# Editing a minibinder against a rubrerythrin-domain protein

The target is a rubrerythrin diiron-binding domain-containing protein from Bacillales.

Target sequence: MYPHNYSYWPYQWYPRTEGAADAMAQVKDLEKALSGEYSAIQCYARLAESAPNQAEKDRILEIRKDEERHYRQFAALYTSLTGREPAPQLEACPANHREGLLFAFRDEQETVDFYNEAADRAQTPAVKDAFRRAALDEQNHAVWFLSFLTLPAMADGKKR

Starting minibinder sequence: QVTFGEFKRAIIRLWRRAKAAEEAGEITEAEFDRILESFIDHWVETGTVPDVDDPDVLEYLRR

Co-folded model of the target and the binder:
């Protein structure tokens, strides 16, 4: 159907309003994620060094590999959206091993919620997928850190 | 006896309650850590968990 007497006022006066706010939200979420992942990479290297046994050390290093992968994925998306390289902020974590495990558990649980929320906000399928997959990894990491918080008592021969 | 899976689900619920309390200024970060550690230790020592829905649970655990 070809409407006759078509006015172009609305068409020419309608700016493209969607996408820009979503793109800014995605960039902000990626910046926060990049800082969190960067901080986790550094923190978990030290946490692995202080681990009381090889099995815990190896697992923490595997978790750290996940964080490195997340960082690379988020960095690539960030650069694709902005044309800029990330400038992540480093946040300190506790030096004491048990305090570090507790910090890691809390941070991982908070990050699960944040990554799911970021995935919900994301309009770019690649960004949405990256946050959703990372949230699953973070929930798995939280469970590992929780189990390590119980391990010294279990290693003392207490069985259920 | 509370399994590790049940304990895990319970501590995640506790975490959410404690986080809300911290954001409201009702507990400090140090108290948050103490609450989590008390809950973990309770399960390790007894095989049970405090009632996360008890309105006084955070007070009990912060010691």

All structures and outcomes here are computed predictions, and none has been measured in an experiment.

## Round 1: What does Lys8Tyr/Glu59Asp do?

Lys8, in the binder's first helix, lies against the target's Val143 and Leu146. Glu59, in its third helix, has no lasting contact with the target.

Prediction: The pair is expected to help, and this design becomes the parent for the next round. Tyr8 keeps lysine's contacts and adds a hydrogen bond to target Gln139, while Asp59 stays out of the interface. A ring with a polar tip may suit this mixed surface better than a charged chain, though neither edit is tested alone.

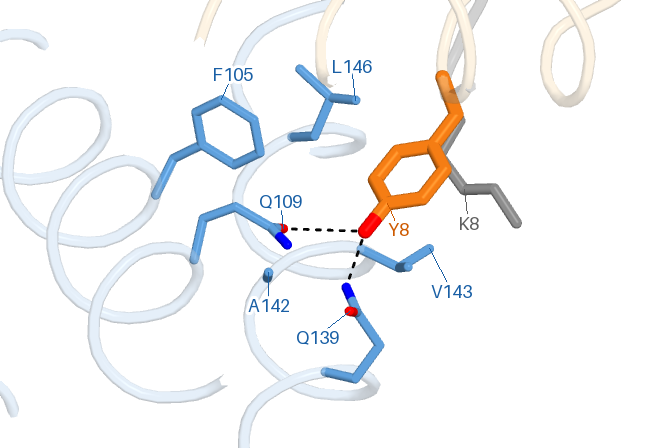
Lys8Tyr, with the old side chain in gray, the new one in orange and target residues, including Gln139, Val143 and Leu146, in blue. Throughout, dashed lines are the polar contacts of just the one model drawn; the text follows the consensus of the predictions, so the two can differ.

## Round 2: How does Lys19Ile/Ile40Phe fare?

The binder's Lys19, in helix 1, forms a salt bridge with target Glu110. Its Ile40, in helix 2, nestles against target Leu146, Leu149 and Thr150.

Prediction: Predicted affinity decreases sharply, and the parent stays. The binder can no longer be placed reliably on the target, so its new contacts are unknown. Phenylalanine may be too bulky for this spot, and isoleucine cannot form a salt bridge, but either edit could be responsible.

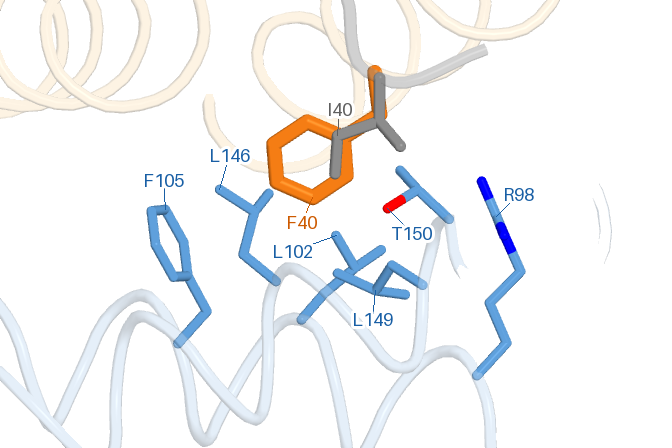
Ile40Phe, shown with target Leu146, Leu149 and Thr150.

## Round 3: What comes of Arg16Lys/Glu37Tyr?

Arg16, in binder helix 1, pairs with target Asp113. Glu37, in helix 2, pairs with target Arg98 and touches Leu102.

Prediction: The change is predicted to be neutral and is not kept. Lys16 loses steady contact, while Tyr37 rests against target Arg98 and Leu102 and hydrogen bonds to the Arg98 backbone. Elsewhere, binder Trp15 reaches target Phe105 and binder Glu22 pairs with target Arg106, so gains may offset the lost salt bridges.

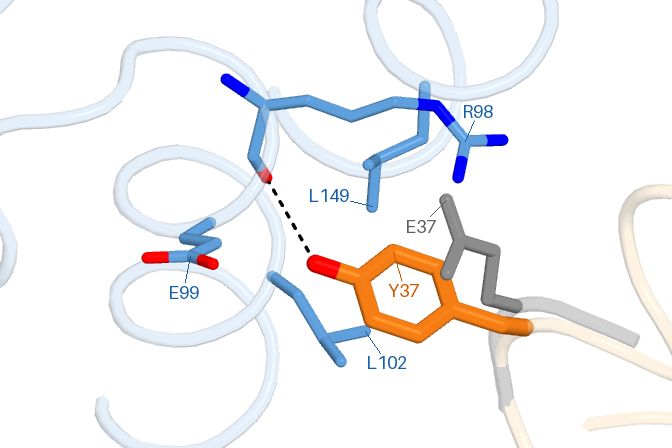
Glu37Tyr, shown with target Arg98 and Leu102.

## Round 4: What does Glu37Asp change?

This edit shortens the binder's acidic side chain at position 37, which reaches target Arg98 and Leu102, by one carbon.

Prediction: Predicted affinity is essentially unchanged, so the parent remains. Asp37 preserves both the salt bridge and the packing, although binder Leu36 slips off target Arg106. The long, flexible Arg98 can probably meet an acid of either length.

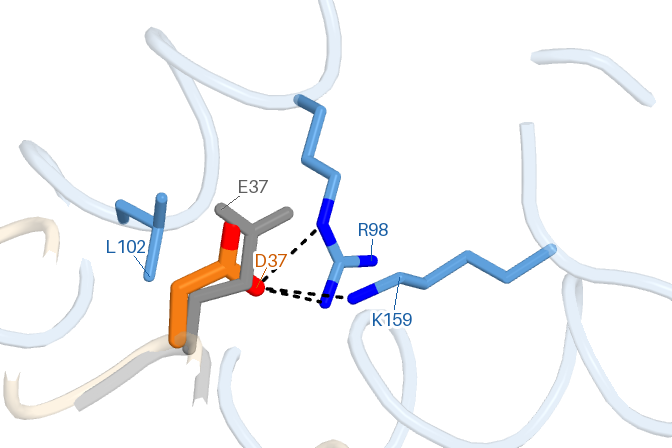
Glu37Asp, shown with target Arg98, Leu102 and Lys159.

## Round 5: What happens with Glu29Asp?

The same shortening now falls earlier in binder helix 2, where Glu29 leans on target Arg106 and forms a salt bridge with it.

Prediction: Predicted affinity increases, making this the new parent. Asp29 retains the salt bridge and adds a backbone hydrogen bond with Arg106, and binder Glu22 now pairs with that arginine too. The shorter side chain may let Arg106 settle where both helices can engage it.

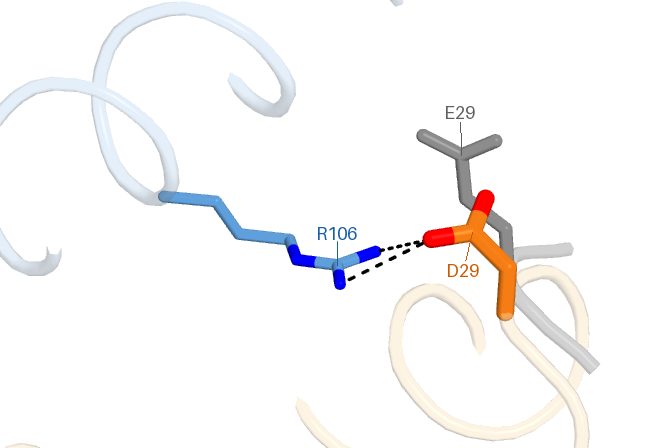
Glu29Asp, shown with target Arg106.

## Round 6: How does Ile11Val/Trp43Tyr compare?

Ile11, in binder helix 1, sits against target Phe105 and Leu146. Trp43, in helix 2, covers target Thr150.

Prediction: Together these edits are expected to hurt, and they are dropped. Val11 and Tyr43 keep the same partners. Binder Asp33 loses target Leu102, and target Arg106 trades contact with binder Leu36 for Trp15. Smaller side chains might fit less snugly in combination, but the contacts do not single out either edit.

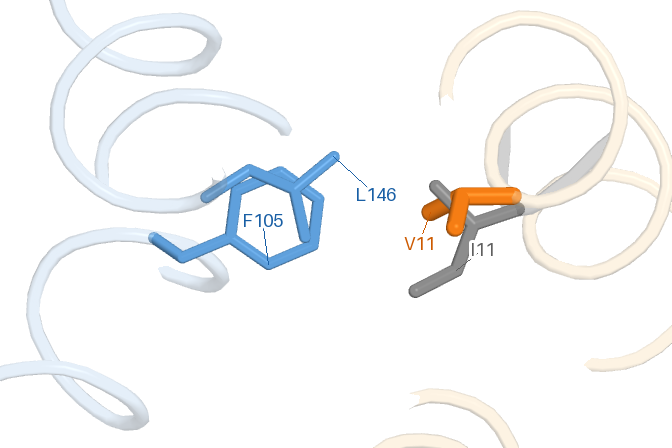
Ile11Val, shown with target Phe105 and Leu146.

## Round 7: What does Glu37Leu/Asp41Asn do?

Glu37 and Asp41, a turn apart on binder helix 2, each form a salt bridge with target Arg98. Both replacements are uncharged.

Prediction: The pair is predicted to be harmless, but it offers no gain and the parent stands. Leu37 lies against target Leu102, and Asn41 only grazes Arg98. These salt bridges appear dispensable, perhaps because water competes for the charges or because leucine's packing compensates.

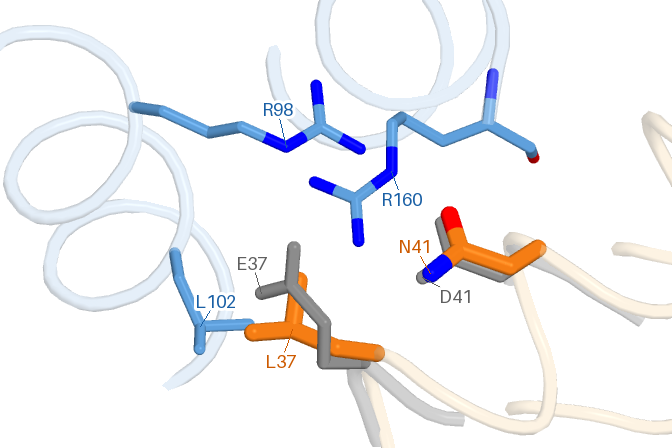
Glu37Leu/Asp41Asn, shown with target Arg98 and Leu102.

## Round 8: What follows from Phe4Leu/Ile12Leu?

Both positions lie in binder helix 1. Phe4 spans target Val143, Leu146 and Ser147, while Ile12 meets target Phe105 and Gln109.

Prediction: The edits are predicted to be strongly deleterious and are discarded. Leu4 merely brushes target Thr150, and Leu12 keeps Gln109 but loses Phe105. Both replacements are hydrophobic, which suggests that size and shape matter at one or both sites.

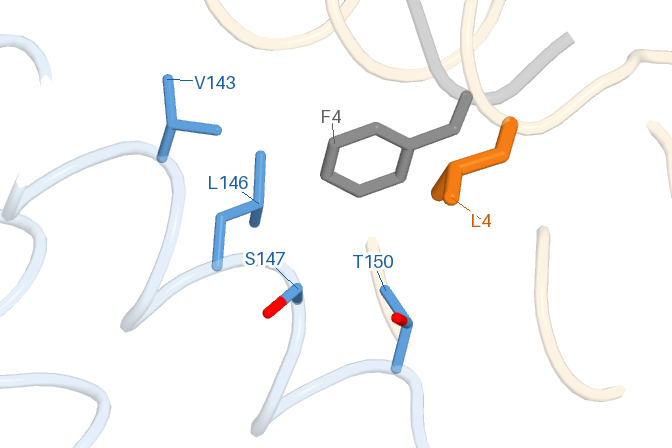
Phe4Leu, shown with target Val143, Leu146, Ser147 and Thr150.

## Round 9: How does Tyr8Leu fare?

In the current parent, Tyr8 hydrogen bonds to target Gln109 and Gln139 and lies across Val143 and Leu146.

Prediction: A large decrease in predicted affinity leaves the parent in place. Leu8 touches only Val143, and binder Phe4 loses target Leu146. Leucine may be awkward here because its branched bulk needs room beside the glutamines while offering them no hydrogen bond in return.

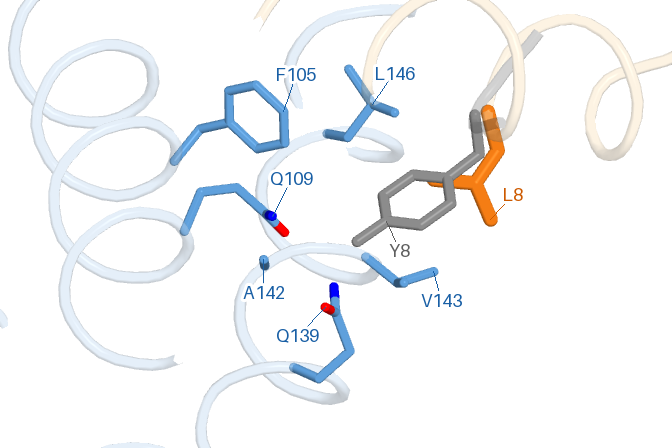
Tyr8Leu, shown with target Gln109, Gln139, Val143 and Leu146.

## Round 10: What comes of Leu36Trp/Asp41Trp?

On binder helix 2, Leu36 fits among target Leu102, Phe105 and Arg106, and Asp41 pairs with target Arg98.

Prediction: The tryptophans are expected to hurt badly, and neither is kept. Trp36 contacts only Phe105, Trp41 rests on Arg98, and binder Glu37 loses its salt bridge. Farther along, binder Trp43 and Val44 pick up target Met154 and Ala153, respectively, hinting that the large rings shift the helix.

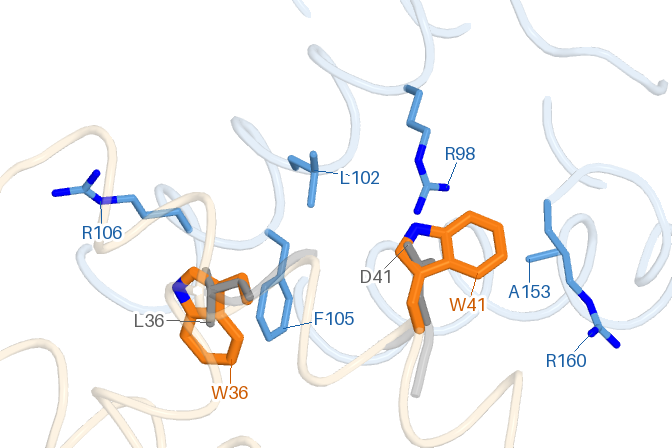
Leu36Trp/Asp41Trp, shown with target Arg98, Leu102, Phe105 and Arg106.

## Round 11: What happens with Ile11Leu/Leu36Phe?

The binder's Ile11 and Leu36 approach target Phe105 from different helices. Ile11 also touches target Leu146, and Leu36 touches target Leu102 and Arg106.

Prediction: Predicted affinity decreases steeply, so the parent is retained. Leu11 keeps its partners, but Phe36 finds no stable contact. Like charges also draw together, with binder Lys19 near target Arg106 and binder Glu22 near target Glu110. The ring may fit poorly and disturb the interface, though Leu11 could contribute.

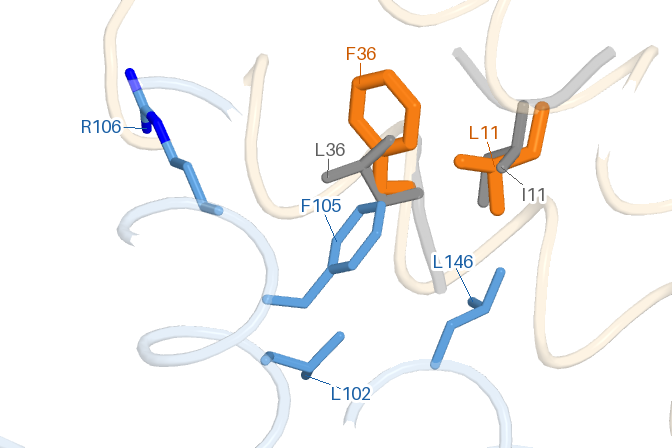
Ile11Leu/Leu36Phe, shown with target Leu102, Phe105, Arg106 and Leu146.

## Round 12: What does Lys19Arg/Leu36Met change?

In this parent, Lys19 forms a salt bridge with target Asp113, while Leu36 sits against target Leu102, Phe105 and Arg106.

Prediction: This combination is predicted to be harmful and is set aside. Arg19 pairs with target Glu110 instead, Met36 keeps only Leu102, and binder Asp29 loses its backbone hydrogen bond with Arg106. A looser fit around that arginine is a plausible cause, with the share of each edit unknown.

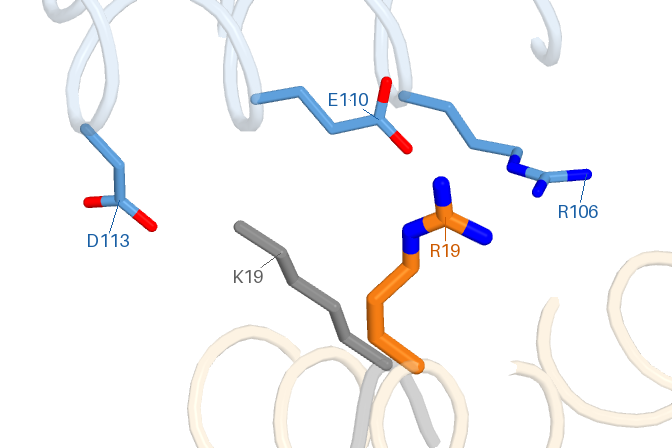
Lys19Arg, shown with target Arg106, Glu110 and Asp113.

## Round 13: What does Glu22Gln do?

Glu22, in binder helix 1, forms a salt bridge with target Arg106. Glutamine has nearly the same shape without the charge.

Prediction: The edit is expected to hurt, so Glu22 stays. Gln22 hardly reaches Arg106, binder Asp29 loses its backbone hydrogen bond, and binder Asp33 and Leu36 both leave target Leu102. The charge seems to help hold the neighboring contacts in place, in contrast to the replaceable charges facing target Arg98.

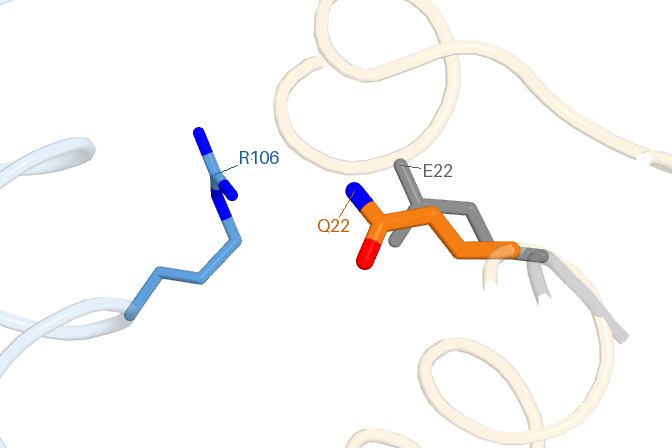
Glu22Gln, shown with target Arg106.

## Round 14: How does Phe7Lys/Asp41Leu compare?

Phe7, in binder helix 1, covers target Leu146 and Thr150. Binder Asp41 pairs with target Arg98.

Prediction: The pair is predicted to be very harmful and goes no further. Neither new side chain holds a contact. Binder Trp43 moves onto Leu146, but helix 2 loses contacts with target Leu102 and Arg98. Since round 7 tolerates an uncharged position 41, placing a charge where Phe7 covered nonpolar surface is the likelier cause.

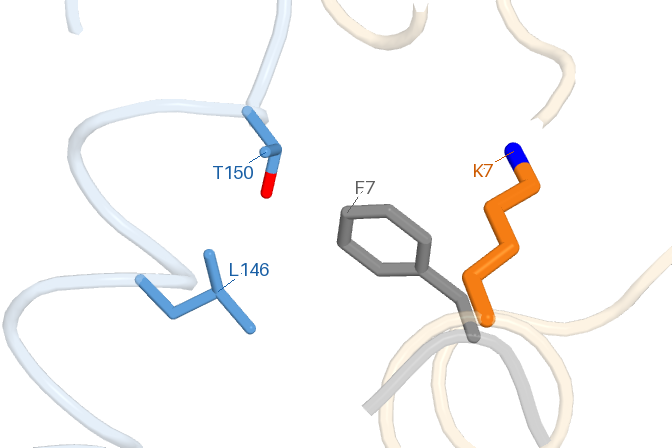
Phe7Lys, shown with target Leu146 and Thr150.

## Round 15: What follows from Phe7Asp/Ile12Met?

An acid replaces binder Phe7, which touches target Leu146 and Thr150. Methionine replaces binder Ile12, which touches target Phe105 and Gln109.

Prediction: Predicted affinity decreases greatly, and the parent carries on. Asp7 has no steady partner, and Met12 retains only Gln109. Binder Trp15 gains packing, but binder Leu36 loses target Leu102 and Arg106. A short, charged side chain probably cannot stand in for the ring, although Met12 may add to the loss.

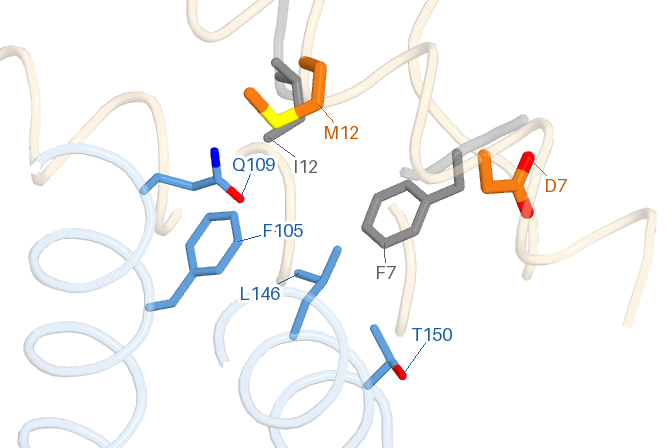
Phe7Asp/Ile12Met, shown with target Phe105, Gln109, Leu146 and Thr150.

## Round 16: What comes of Phe4Leu/Phe7Asn?

Between them, the binder's Phe4 and Phe7 cover a helical strip of the target made of Val143, Leu146, Ser147 and Thr150.

Prediction: The change is expected to hurt severely and is not adopted. Neither Leu4 nor Asn7 stays in touch with the target, and binder Asp33 and Leu36 lose target Leu102. Binder Trp43 reaches Leu146, but apparently cannot make up for the missing aromatic surface.

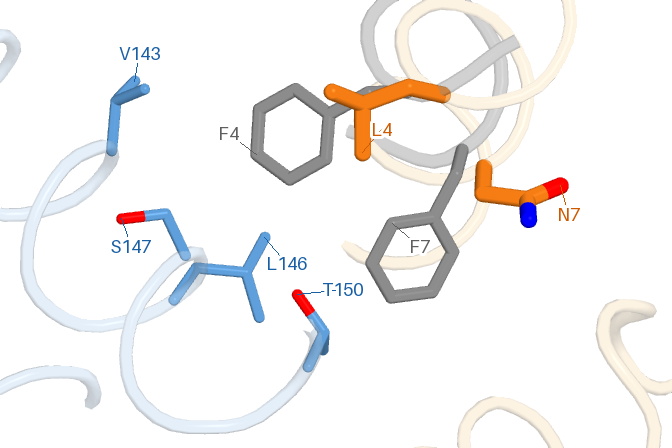
Phe4Leu/Phe7Asn, shown with target Val143, Leu146, Ser147 and Thr150.

## Round 17: How does Tyr8Ala/Ile11Val fare?

The binder's Tyr8 hydrogen bonds to target Gln109 and Gln139 and rests on Val143 and Leu146. Its Ile11 meets target Phe105 and Leu146.

Prediction: The pair is predicted to be beneficial and is carried forward. Ala8 only skims Leu146, and Val11 keeps both partners. Binder Trp15 gains target Phe105, while binder Phe4 loses Leu146. The contacts do not readily explain the gain, though smaller side chains may let helix 1 seat more comfortably. Ile11Val also belongs to the unfavorable pair in round 6, and neither edit can be credited alone.

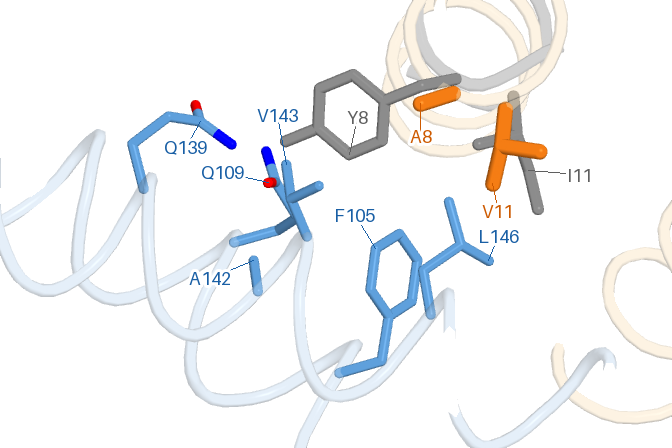
Tyr8Ala/Ile11Val, shown with target Phe105, Gln109, Gln139 and Leu146.

## What this target wants from a binder

The best design is the one from round 17, which carries Lys8Ala/Ile11Val/Glu29Asp/Glu59Asp relative to the start. Its predicted affinity is far higher than the starting design's, and its interface is modelled with confidence.

Final sequence: QVTFGEFARAVIRLWRRAKAAEEAGEITDAEFDRILESFIDHWVETGTVPDVDDPDVLDYLRR

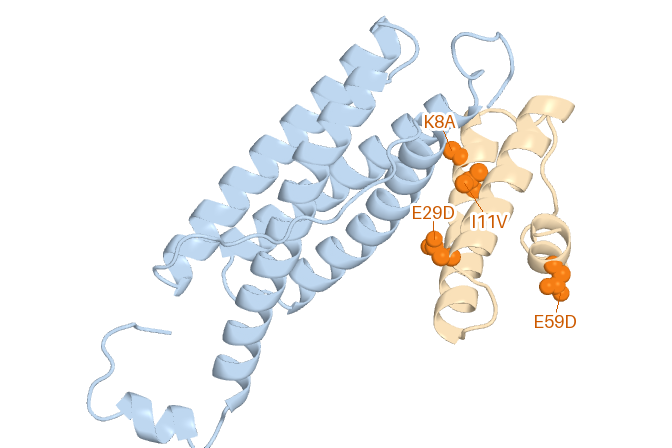
The whole final complex, with the target in pale blue, the binder in pale orange and side chains that differ from the start as orange spheres.

The predictions favor a closely fitted hydrophobic face on binder helices 1 and 2. Aromatic Phe4 and Phe7 cover the target helix from Val143 to Thr150, joined by binder Ile40, Trp43 and Val44. Binder Val11, Trp15 and Leu36 gather around target Phe105, with binder Ile12 against target Gln109. Binder position 8 does well as hydrogen-bonding tyrosine or, alongside Val11, as compact alanine, but poorly as leucine.

Among charged contacts, the predictions favor acids around target Arg106. Single edits support the charge of binder Glu22 and the short side chain of Asp29, and binder Asp33 completes the cluster. The binder's basic Arg16 and Lys19 complement the target's Glu110 and Asp113 patch, although the Arg16 salt bridge appears replaceable, as do those to target Arg98.

The predictions disfavor designs that shrink binder Phe4, put polar or charged residues at position 7, replace Leu36 with methionine or an aromatic ring, or enlarge Ile40 to phenylalanine. These warnings all come from paired edits, so they are firmest at positions 4, 7 and 36, where predicted affinity decreases across different combinations.